The target is small ribosomal subunit protein bS6 from Hyphomicrobiales.

Target sequence: MPLYEHVYLARQDITNQQVESITKSIEDTVKDEGGSIDRIEYWGLRQLAYKIKKNRKAHYTMMNINASSETLKKVERQISLNENILRHISIKVDKFEDGPSLMMNSRSTESSE

Starting binder sequence: GKEEIKKELEELKIELKNATPKELHKTFEKAKKIFIKIKKSSDLSKEEKKEFIKNLKSFARAFLALILENKNSKERDYYIAFLKAISNQ

In silico complex, binder last:
Amino acid sequence: MPLYEHVYLARQDITNQQVESITKSIEDTVKDEGGSIDRIEYWGLRQLAYKIKKNRKAHYTMMNINASSETLKKVERQISLNENILRHISIKVDKFEDGPSLMMNSRSTESSE
Amino acid sequence: GKEEIKKELEELKIELKNATPKELHKTFEKAKKIFIKIKKSSDLSKEEKKEFIKNLKSFARAFLALILENKNSKERDYYIAFLKAISNQ
């Protein structure tokens, strides 16, 4: 079954709990279609280099998705209809990367100023 | 040699920790050069090449983050194609 590394950006003005709900909804869609989620990483509320739909920051979430391409298309359609999601990207991979992402270490764009 | 590649990978890691989309092209070209150097090396064993490519792959998620912030969709597609190539090694 295909493997995807997926990242999505959510509006700065929603809560972490709302981000978790979006992530859960995506996870449920994947599982309902027979796939699975191997890893979820919340990378924090981070400064954007450019405004996206009037947001200067966005919540970054990474998901490792094990699903058919048809299931991923359904997830991407679900994402495109969610007005709280600014952008998303998926890349098909042969194997998920081991261990925590580089992004899980602190970055200067976190709310620590 | 292998020490040069180790040094370049460590430098890339540091650059990516602080990179912005403005630096995406420069940082990405550095990753591409490292990948080619690994692939074409006559000094590295097959196992050593695998390990260095694994290290380089660990930066893919940081590149995805930078690509997402890029305004130009054609540039995003260009960088995604390269990430797919190294991720499938």
């Amino acid at each position: 079954m295909p493997l995807y590394e997926h990242v999505y950006l959510a509006r700065q003005d929603i809560t972490n709990q709302q981000v978790e709900s979006i992530t859960k909804s995506i996870e449920d869609t994947v599982k309902d279609e027979g796939g699975s989620i191997d890893r979820i990483e919340y990378w924090g509320l981070r400064q954007l280099a450019y405004k996206i739909k009037k947001n200067r920051k966005a919540h970054y979430t990474m998901m490792n998705i094990n699903a058919s391409s048809e299931t991923l298309k359904k997830v991407e359609r679900q994402i495109s209809l969610n007005e709280n999601i600014l952008r998303h990207i998926s890349i098909k991979v042969d194997k998920f990367e081991d261990g925590p992402s580089l992004m899980m270490n602190s970055r200067s764009t976190e709310s620590s100023e | 040699g292998k020490e040069e590649i180790k040094k370049e990978l460590e430098e890339l890691k540091i650059e990516l920790k602080n990179a912005t989309p403005k630096e995406l092209h420069k940082t990405f070209e550095k990753a591409k050069k490292i990948f080619i150097k690994i692939k074409k090396s006559s000094d590295l064993s097959k196992e050593e090449k695998k390990e260095f490519i694994k290290n380089l792959k660990s930066f893919a998620r940081a590149f995805l983050a930078l690509i997402l912030e890029n305004k130009n969709s054609k540039e995003r597609d260009y960088y995604i194609a390269f990430l797919k190539a190294i991720s499938n090694q």

All structures and binding effects described here are computed predictions, not experimental measurements.

## Candidate 1

Q: Binder Ala60, in helix 3, has no steady target contact. What does p.Ala60Arg do?

A: The candidate scores above the starting design and becomes the template, the basis for further edits. Arg60 forms salt bridges with target Glu5 and Glu97, packs against Val93 and hydrogen-bonds to the Lys95 backbone. A long, positive side chain probably suits this acidic patch.

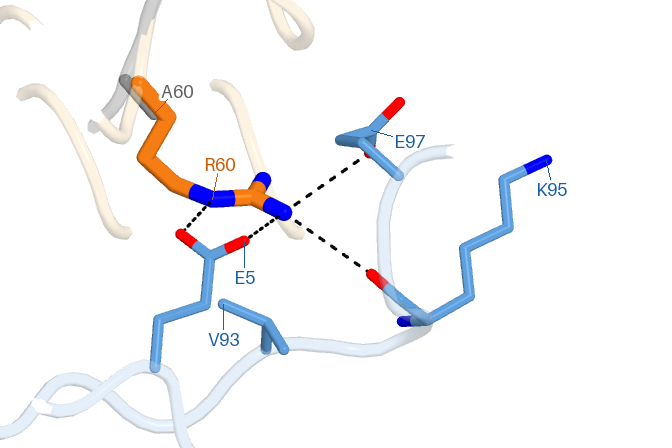
The p.Ala60Arg edit, with the old side chain gray, the new one orange, and target Glu5, Val93, Lys95 and Glu97 blue. These views use one predicted model apiece and draw its polar contacts as dashes; the text follows the consensus of the predictions, so the two can differ.

## Candidate 2

Q: Binder Glu69 touches target Leu48 and hydrogen-bonds to Tyr60 and the Ala49 backbone; binder Leu83, in helix 4, grazes target Ile91. How does p.Glu69Gln + p.Leu83Lys fare?

A: It scores far below the template and is dropped. The binder cannot be placed reliably on the target, so contacts offer no explanation.

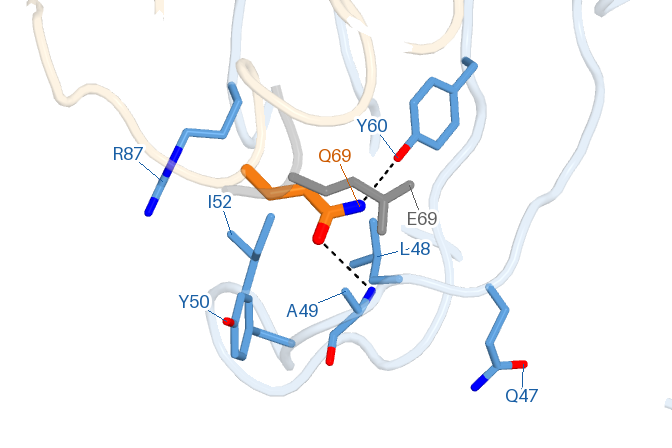
The p.Glu69Gln edit with target Leu48, Ala49, Tyr50 and Tyr60.

## Candidate 3

Q: What about p.Glu69Gln alone, where helix 3 meets target Leu48, Ala49 and Tyr60?

A: The modelled interaction gets stronger, and the edit is kept. Gln69 preserves both hydrogen bonds and adds one from its backbone to target Tyr50. A neutral amide may be easier to bury here than a charge. This also points to Lys83 as the previous candidate's problem.

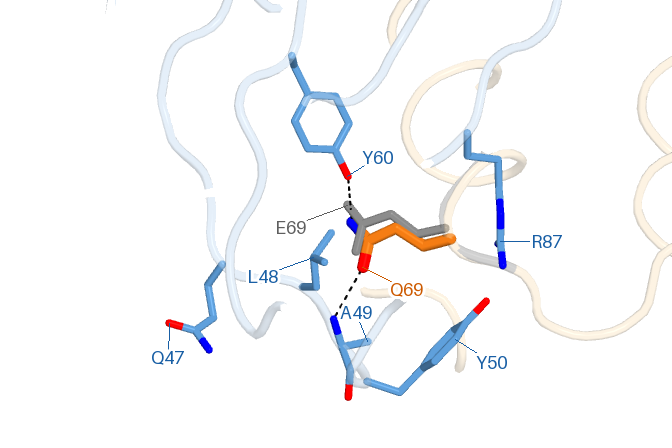
The p.Glu69Gln edit with target Leu48, Ala49, Tyr50 and Tyr60.

## Candidate 4

Q: Binder Lys17, in helix 1, rests against target Leu102. What follows from p.Lys17Leu?

A: The candidate scores about level with the template, which stays. Leu17 only brushes target Leu102 and Ser106, perhaps too lightly for its hydrophobicity to matter.

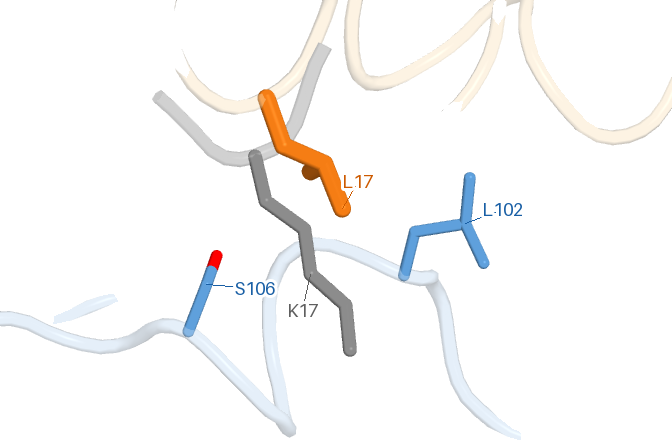
The p.Lys17Leu edit with target Leu102 and Ser106.

## Candidate 5

Q: Binder Ile67 grazes target Ile89, binder loop residue Asn70 brushes target Tyr50 and Arg87, and binder Leu83 meets target Ile91. How does p.Ile67Tyr + p.Asn70Pro + p.Leu83Phe compare?

A: It scores below the template and is set aside. Tyr67 lies against target Ile89 and Ile91, and the Pro70 backbone hydrogen-bonds to target Tyr50. However, Phe83 has no steady contact, and binder Leu64 and Ala65 lose some packing. The added rings may unsettle the fit, though no edit is isolated.

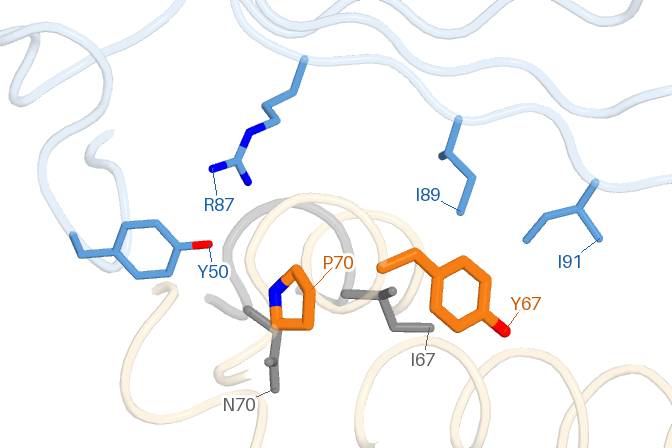
The p.Ile67Tyr + p.Asn70Pro edits with target Tyr50, Arg87, Ile89 and Ile91.

## Candidate 6

Q: Binder Lys13 touches target Leu102, binder Arg60 pairs with target Glu5 and Glu97, and binder Leu64 covers target Val7, Ile89 and Ile91. What does p.Lys13His + p.Arg60Tyr + p.Leu64Ser do?

A: The modelled interaction gets much weaker, so the template stands. His13 keeps its contact, but binder Tyr60 cannot form the salt bridges, and Ser64 hardly reaches the hydrophobic strand residues. Both losses plausibly contribute.

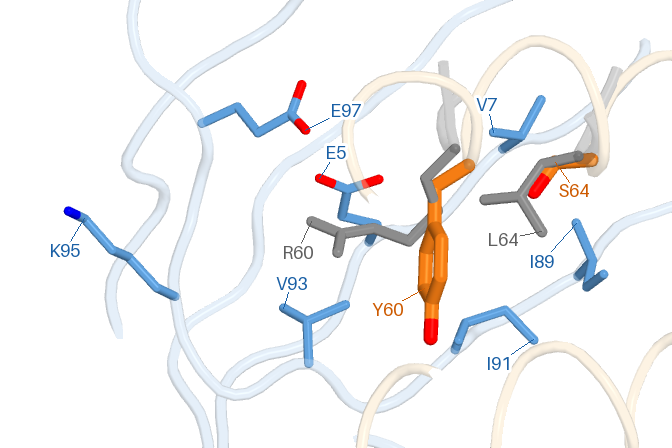
The p.Arg60Tyr + p.Leu64Ser edits with target Glu5, Val7, Ile89, Ile91 and Glu97.

## Candidate 7

Q: Binder Arg60 bridges target Glu5 and Glu97, while binder Ala62 skims target Leu102 and Met103. Where does p.Arg60Trp + p.Ala62Glu land?

A: Far below the template, and neither edit is kept. Glu62 packs against those same helix residues, but Trp60 merely grazes target Ile91. Losing the salt bridges and placing an acid beside hydrophobic groups may both be costly.

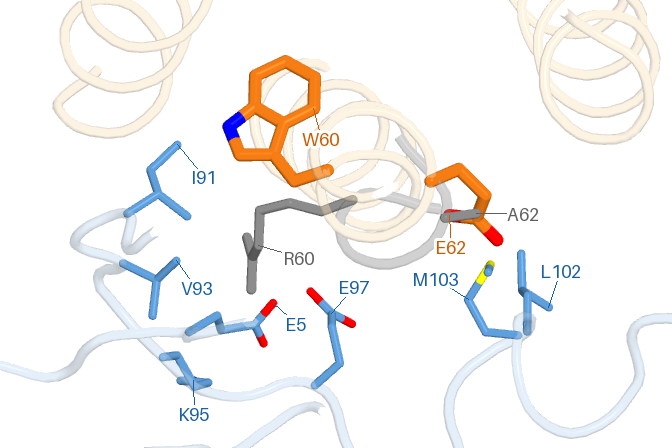
The p.Arg60Trp + p.Ala62Glu edits with target Glu5, Ile91, Glu97, Leu102 and Met103.

## Candidate 8

Q: Binder Ser58 brushes target Glu97, binder Ala65 meets target Trp43, Tyr60 and Met103, and binder Lys71 contacts target Tyr50. What comes of p.Ser58Asp + p.Ala65Val + p.Lys71Arg?

A: The modelled interaction is essentially unchanged, and the template stays. Asp58 reaches target Leu102 but sits near the like-charged Glu97. Val65 loses target Met103, and Arg71 still leans on target Tyr50. Small gains and losses may cancel.

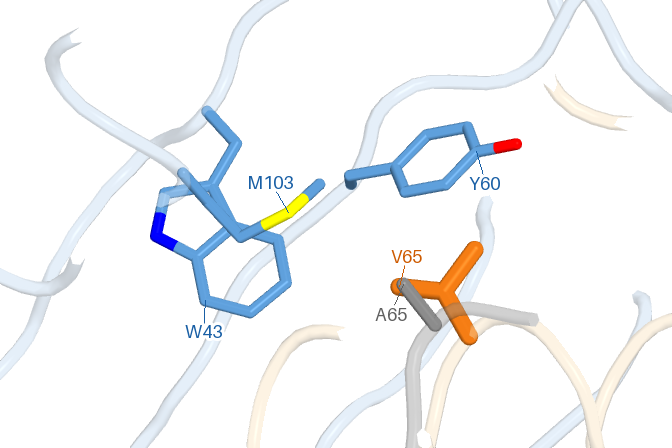
The p.Ala65Val edit with target Trp43, Tyr60 and Met103.

## Candidate 9

Q: Binder Arg61 touches target Glu5, Trp43, Met62 and Ser101 and pairs with Glu41; binder Ser87 skims target Val93 and Asp94. How does p.Arg61Tyr + p.Ser87Asn fare?

A: It scores below the template and is dropped. Tyr61 trades the salt bridge for hydrogen bonds to target Glu5 and Asn64, and Asn87 meets target Val93. Binder Arg60, Leu64 and Ala65 all lose some packing, suggesting that helix 3 sits less snugly.

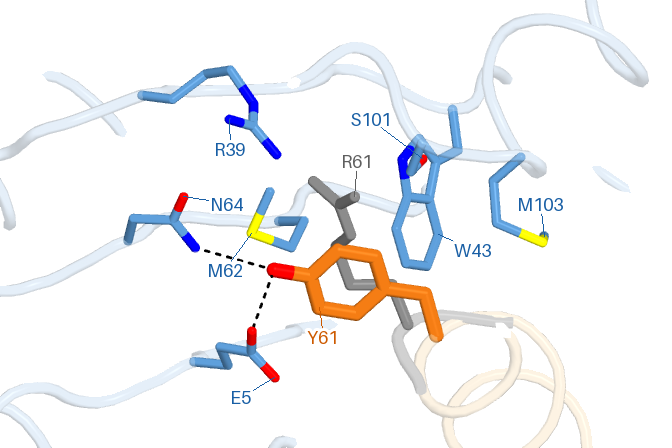
The p.Arg61Tyr edit with target Glu5, Trp43, Met62 and Asn64.

## Candidate 10

Q: Binder Arg76, in helix 4, lies near the likewise positive target Arg87. What does p.Arg76Ile do?

A: The modelled interaction gets weaker, so Arg76 stays. Ile76 makes no steady target contact. The contacts do not explain this result, since an apparent repulsion has been removed.

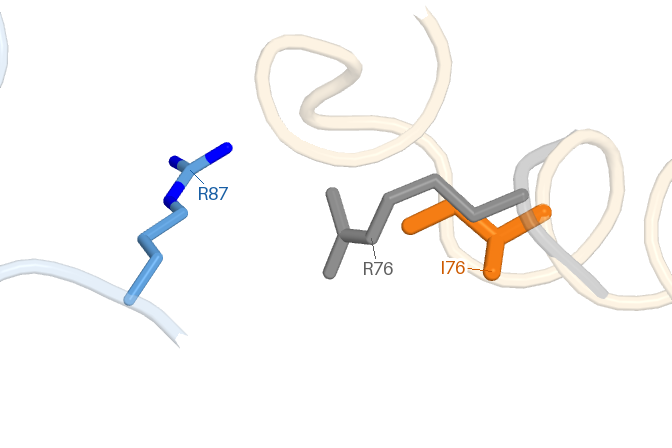
The p.Arg76Ile edit with target Arg87.

## Candidate 11

Q: Binder Arg61 pairs with target Glu41 and lies against Trp43, close to the positive Arg39; binder Ser87 grazes target Val93 and Asp94. What follows from p.Arg61Gly + p.Ser87Glu?

A: This candidate scores above the template and replaces it. The Gly61 backbone hydrogen-bonds to target Glu5, which binder Leu64 now touches too. Glu87 packs against target Val93 and hydrogen-bonds to the Asp94 backbone, despite their like charges. Less crowding at binder position 61 or a better hold by helix 4 could be responsible.

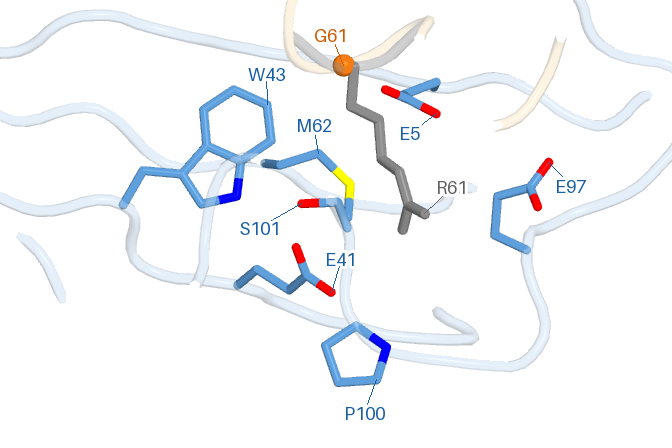
The p.Arg61Gly edit with target Glu5, Glu41, Trp43 and Met62.

## Candidate 12

Q: Binder Arg60 pairs with target Glu5 and Glu97 and lies across Ile91 and Val93. How does p.Arg60Ser compare?

A: It scores below the template and is not kept. Ser60 makes only a hydrogen bond to target Glu5, which suggests that polarity cannot replace arginine's charge and reach.

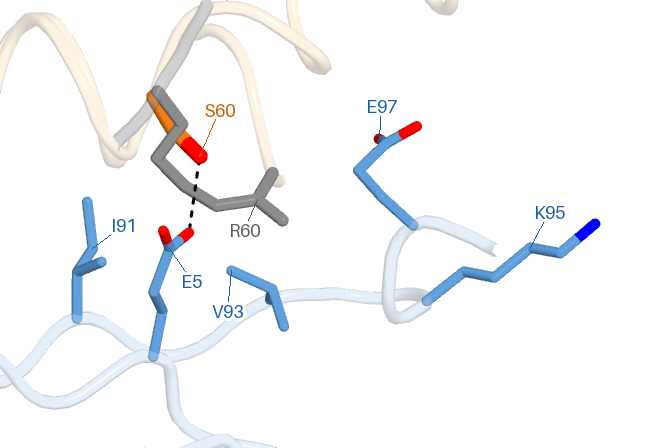
The p.Arg60Ser edit with target Glu5, Ile91, Val93 and Glu97.

## Candidate 13

Q: Binder Glu48 and Leu66, in helix 3, lack steady target contacts, while binder Leu83 rests on target Ile91. What does p.Glu48Asp + p.Leu66Val + p.Leu83Lys do?

A: The modelled interaction gets much weaker, and the template stands. The binder shifts on the target, with Lys83 now against target Val93, while Asp48 and Val66 stay out of contact. Helix 1 also loses packing against target Leu102. Lys83 is again a suspect, though not isolated here.

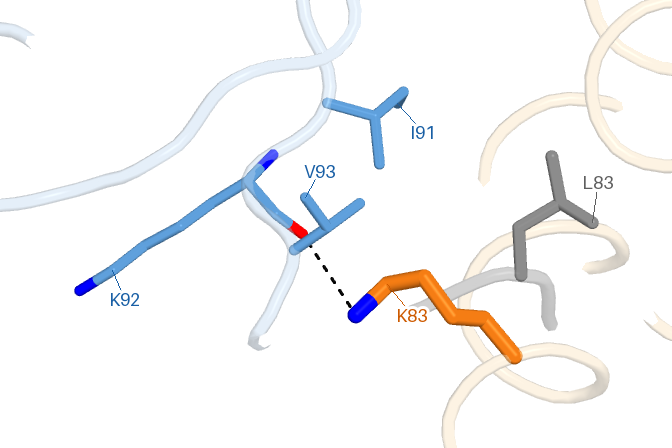
The p.Leu83Lys edit with target Ile91, Lys92 and Val93.

## Candidate 14

Q: Binder Arg60 bridges target Glu5 and Glu97, binder Leu64 covers target Glu5, Val7, Ile89 and Ile91, and binder Ala65 meets target Trp43, Tyr60 and Met103. What comes of p.Arg60Lys + p.Leu64Asp + p.Ala65Met?

A: The candidate scores far below the template and is discarded. Lys60 keeps both salt bridges, and Met65 adds contact with target Arg46. Asp64 loses both target isoleucines and sits near the negative Glu5, making it the likeliest cause, although the edits are not separated.

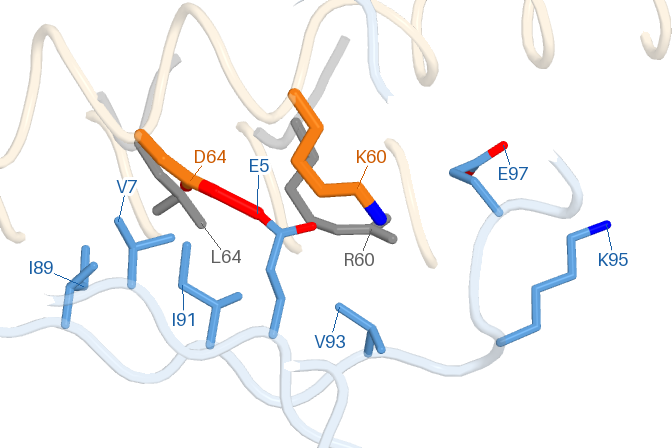
The p.Arg60Lys + p.Leu64Asp edits with target Glu5, Val7, Ile89, Ile91 and Glu97.

## Candidate 15

Q: Binder Leu68, in helix 3, nestles among target Val7, Leu9, Arg87, His88 and Ile89, with a backbone hydrogen bond to Arg87. What does p.Leu68Val do?

A: The modelled interaction weakens, so Leu68 stays. Val68 loses target Val7 and the hydrogen bond. The shorter, beta-branched side chain probably fills this site less well and is less suited to a helix.

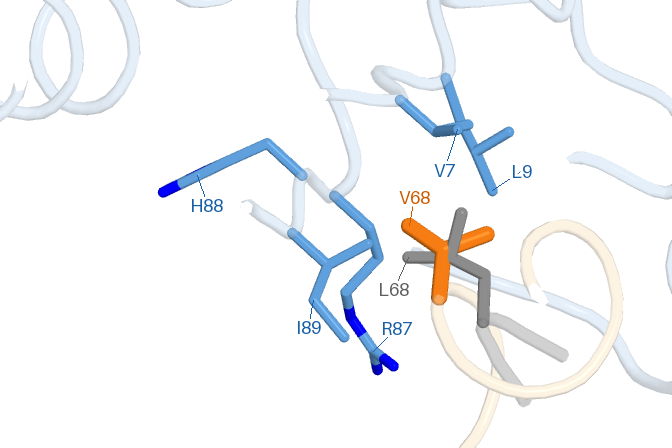
The p.Leu68Val edit with target Val7, Leu9, Arg87, His88 and Ile89.

## Candidate 16

Q: Binder Leu83 sits against target Ile91. How does p.Leu83Lys fare by itself?

A: It scores far below the template and is dropped. Lys83 still touches target Ile91 and even forms a salt bridge with Glu5, but binder Gly61 loses its hydrogen bond to that glutamate. Every candidate carrying Lys83 has fallen sharply, suggesting that a charge is costly in this hydrophobic spot.

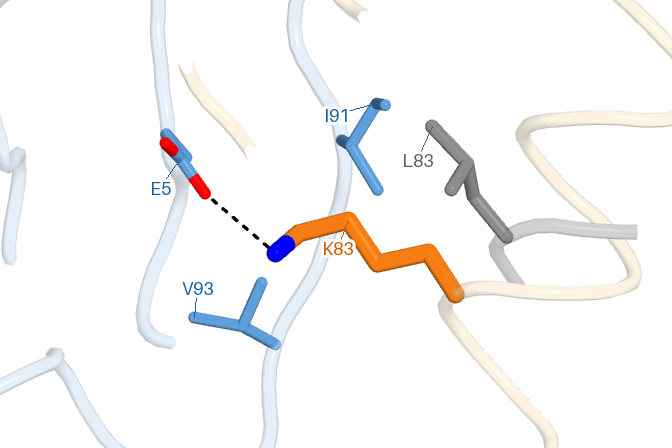
The p.Leu83Lys edit with target Glu5, Ile91 and Val93.

## Candidate 17

Q: Binder Lys17 touches target Leu102, while binder Leu66 and Ile86, in helices 3 and 4, have no steady target contact. What follows from p.Lys17Leu + p.Leu66Val + p.Ile86Leu?

A: The modelled interaction gets stronger, and all three edits enter the template. Binder Leu17 and Phe59 pack against target Leu102, and binder Thr20 reaches target Ala49. Val66 and Leu86 remain out of contact. Since p.Lys17Leu alone makes little difference on an earlier template, repacking within the binder may contribute.

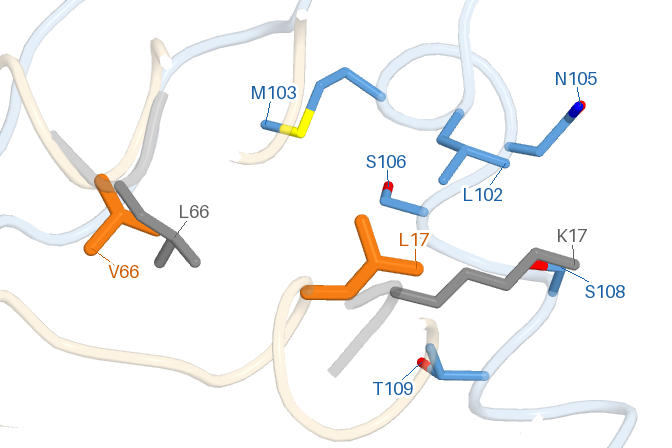
The p.Lys17Leu + p.Leu66Val edits with target Leu102, Met103 and Ser106.

## Candidate 18

Q: Binder Pro21, in helix 2, and Lys71, in a loop, both touch target Tyr50; binder Leu83 meets target Ile91. Where does p.Pro21Val + p.Lys71Glu + p.Leu83His land?

A: It scores far below the template, which stays. Val21 only grazes target Ala49, Glu71 forms a salt bridge with target Arg87, and His83 still touches target Ile91. Lost packing against target Tyr50 and a more polar binder residue 83 may outweigh the new pairing.

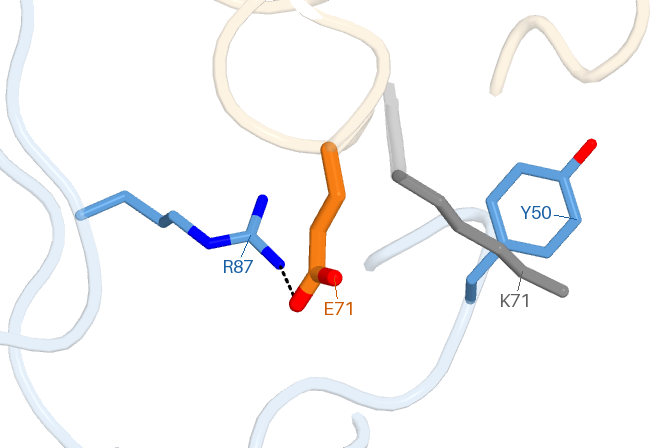
The p.Lys71Glu edit with target Tyr50 and Arg87.

## Candidate 19

Q: Binder His25, in helix 2, has no steady target contact, while binder Leu68 meets target Val7, Leu9, Arg87, His88 and Ile89. What does p.His25Leu + p.Leu68Val do?

A: The modelled interaction gets weaker, and neither edit is kept. Leu25 stays out of contact. Val68 retains its packing partners this time but again loses the backbone hydrogen bond to target Arg87, consistent with valine seating this end of helix 3 less well.

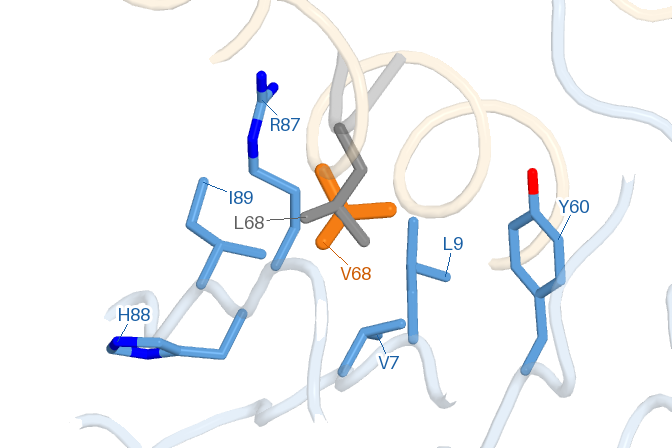
The p.Leu68Val edit with target Val7, Leu9, Arg87, His88 and Ile89.

## What the predictions favor

Candidate 17 is the best design overall and scores far above the start. It carries p.Lys17Leu + p.Ala60Arg + p.Arg61Gly + p.Leu66Val + p.Glu69Gln + p.Ile86Leu + p.Ser87Glu.

Final binder sequence: GKEEIKKELEELKIELLNATPKELHKTFEKAKKIFIKIKKSSDLSKEEKKEFIKNLKSFRGAFLAVILQNKNSKERDYYIAFLKALENQ

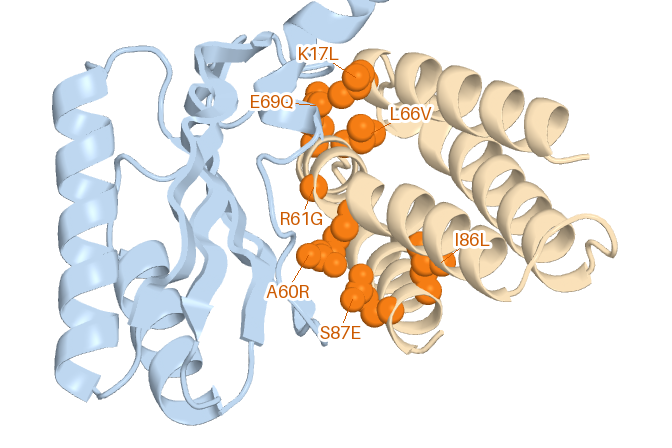
The final complex, with the target pale blue, the binder pale orange and side chains that differ from the start as orange spheres.

The predictions favor a hydrophobic center on binder helices 3 and 4, where Leu64, Leu68 and Leu83 cover target Val7, Leu9, Ile89 and Ile91. Beside it, they favor a long, positive side chain at binder position 60, with arginine reaching target Glu5 and Glu97. At binder position 69, neutral glutamine is preferred to glutamate for hydrogen bonding to target Ala49 and Tyr60.

Binder Gly61 and Glu87 are supported only as a pair, and Leu17, Val66 and Leu86 only as a group. Binder Arg76 is preferred to isoleucine despite its like-charged neighbor.

The predictions argue against lysine at binder position 83, valine at 68 and loss of the positive charge at 60. From combined edits only, they also argue against small polar or acidic residues at 64. A new salt bridge is not expected to make up for disturbing the hydrophobic center.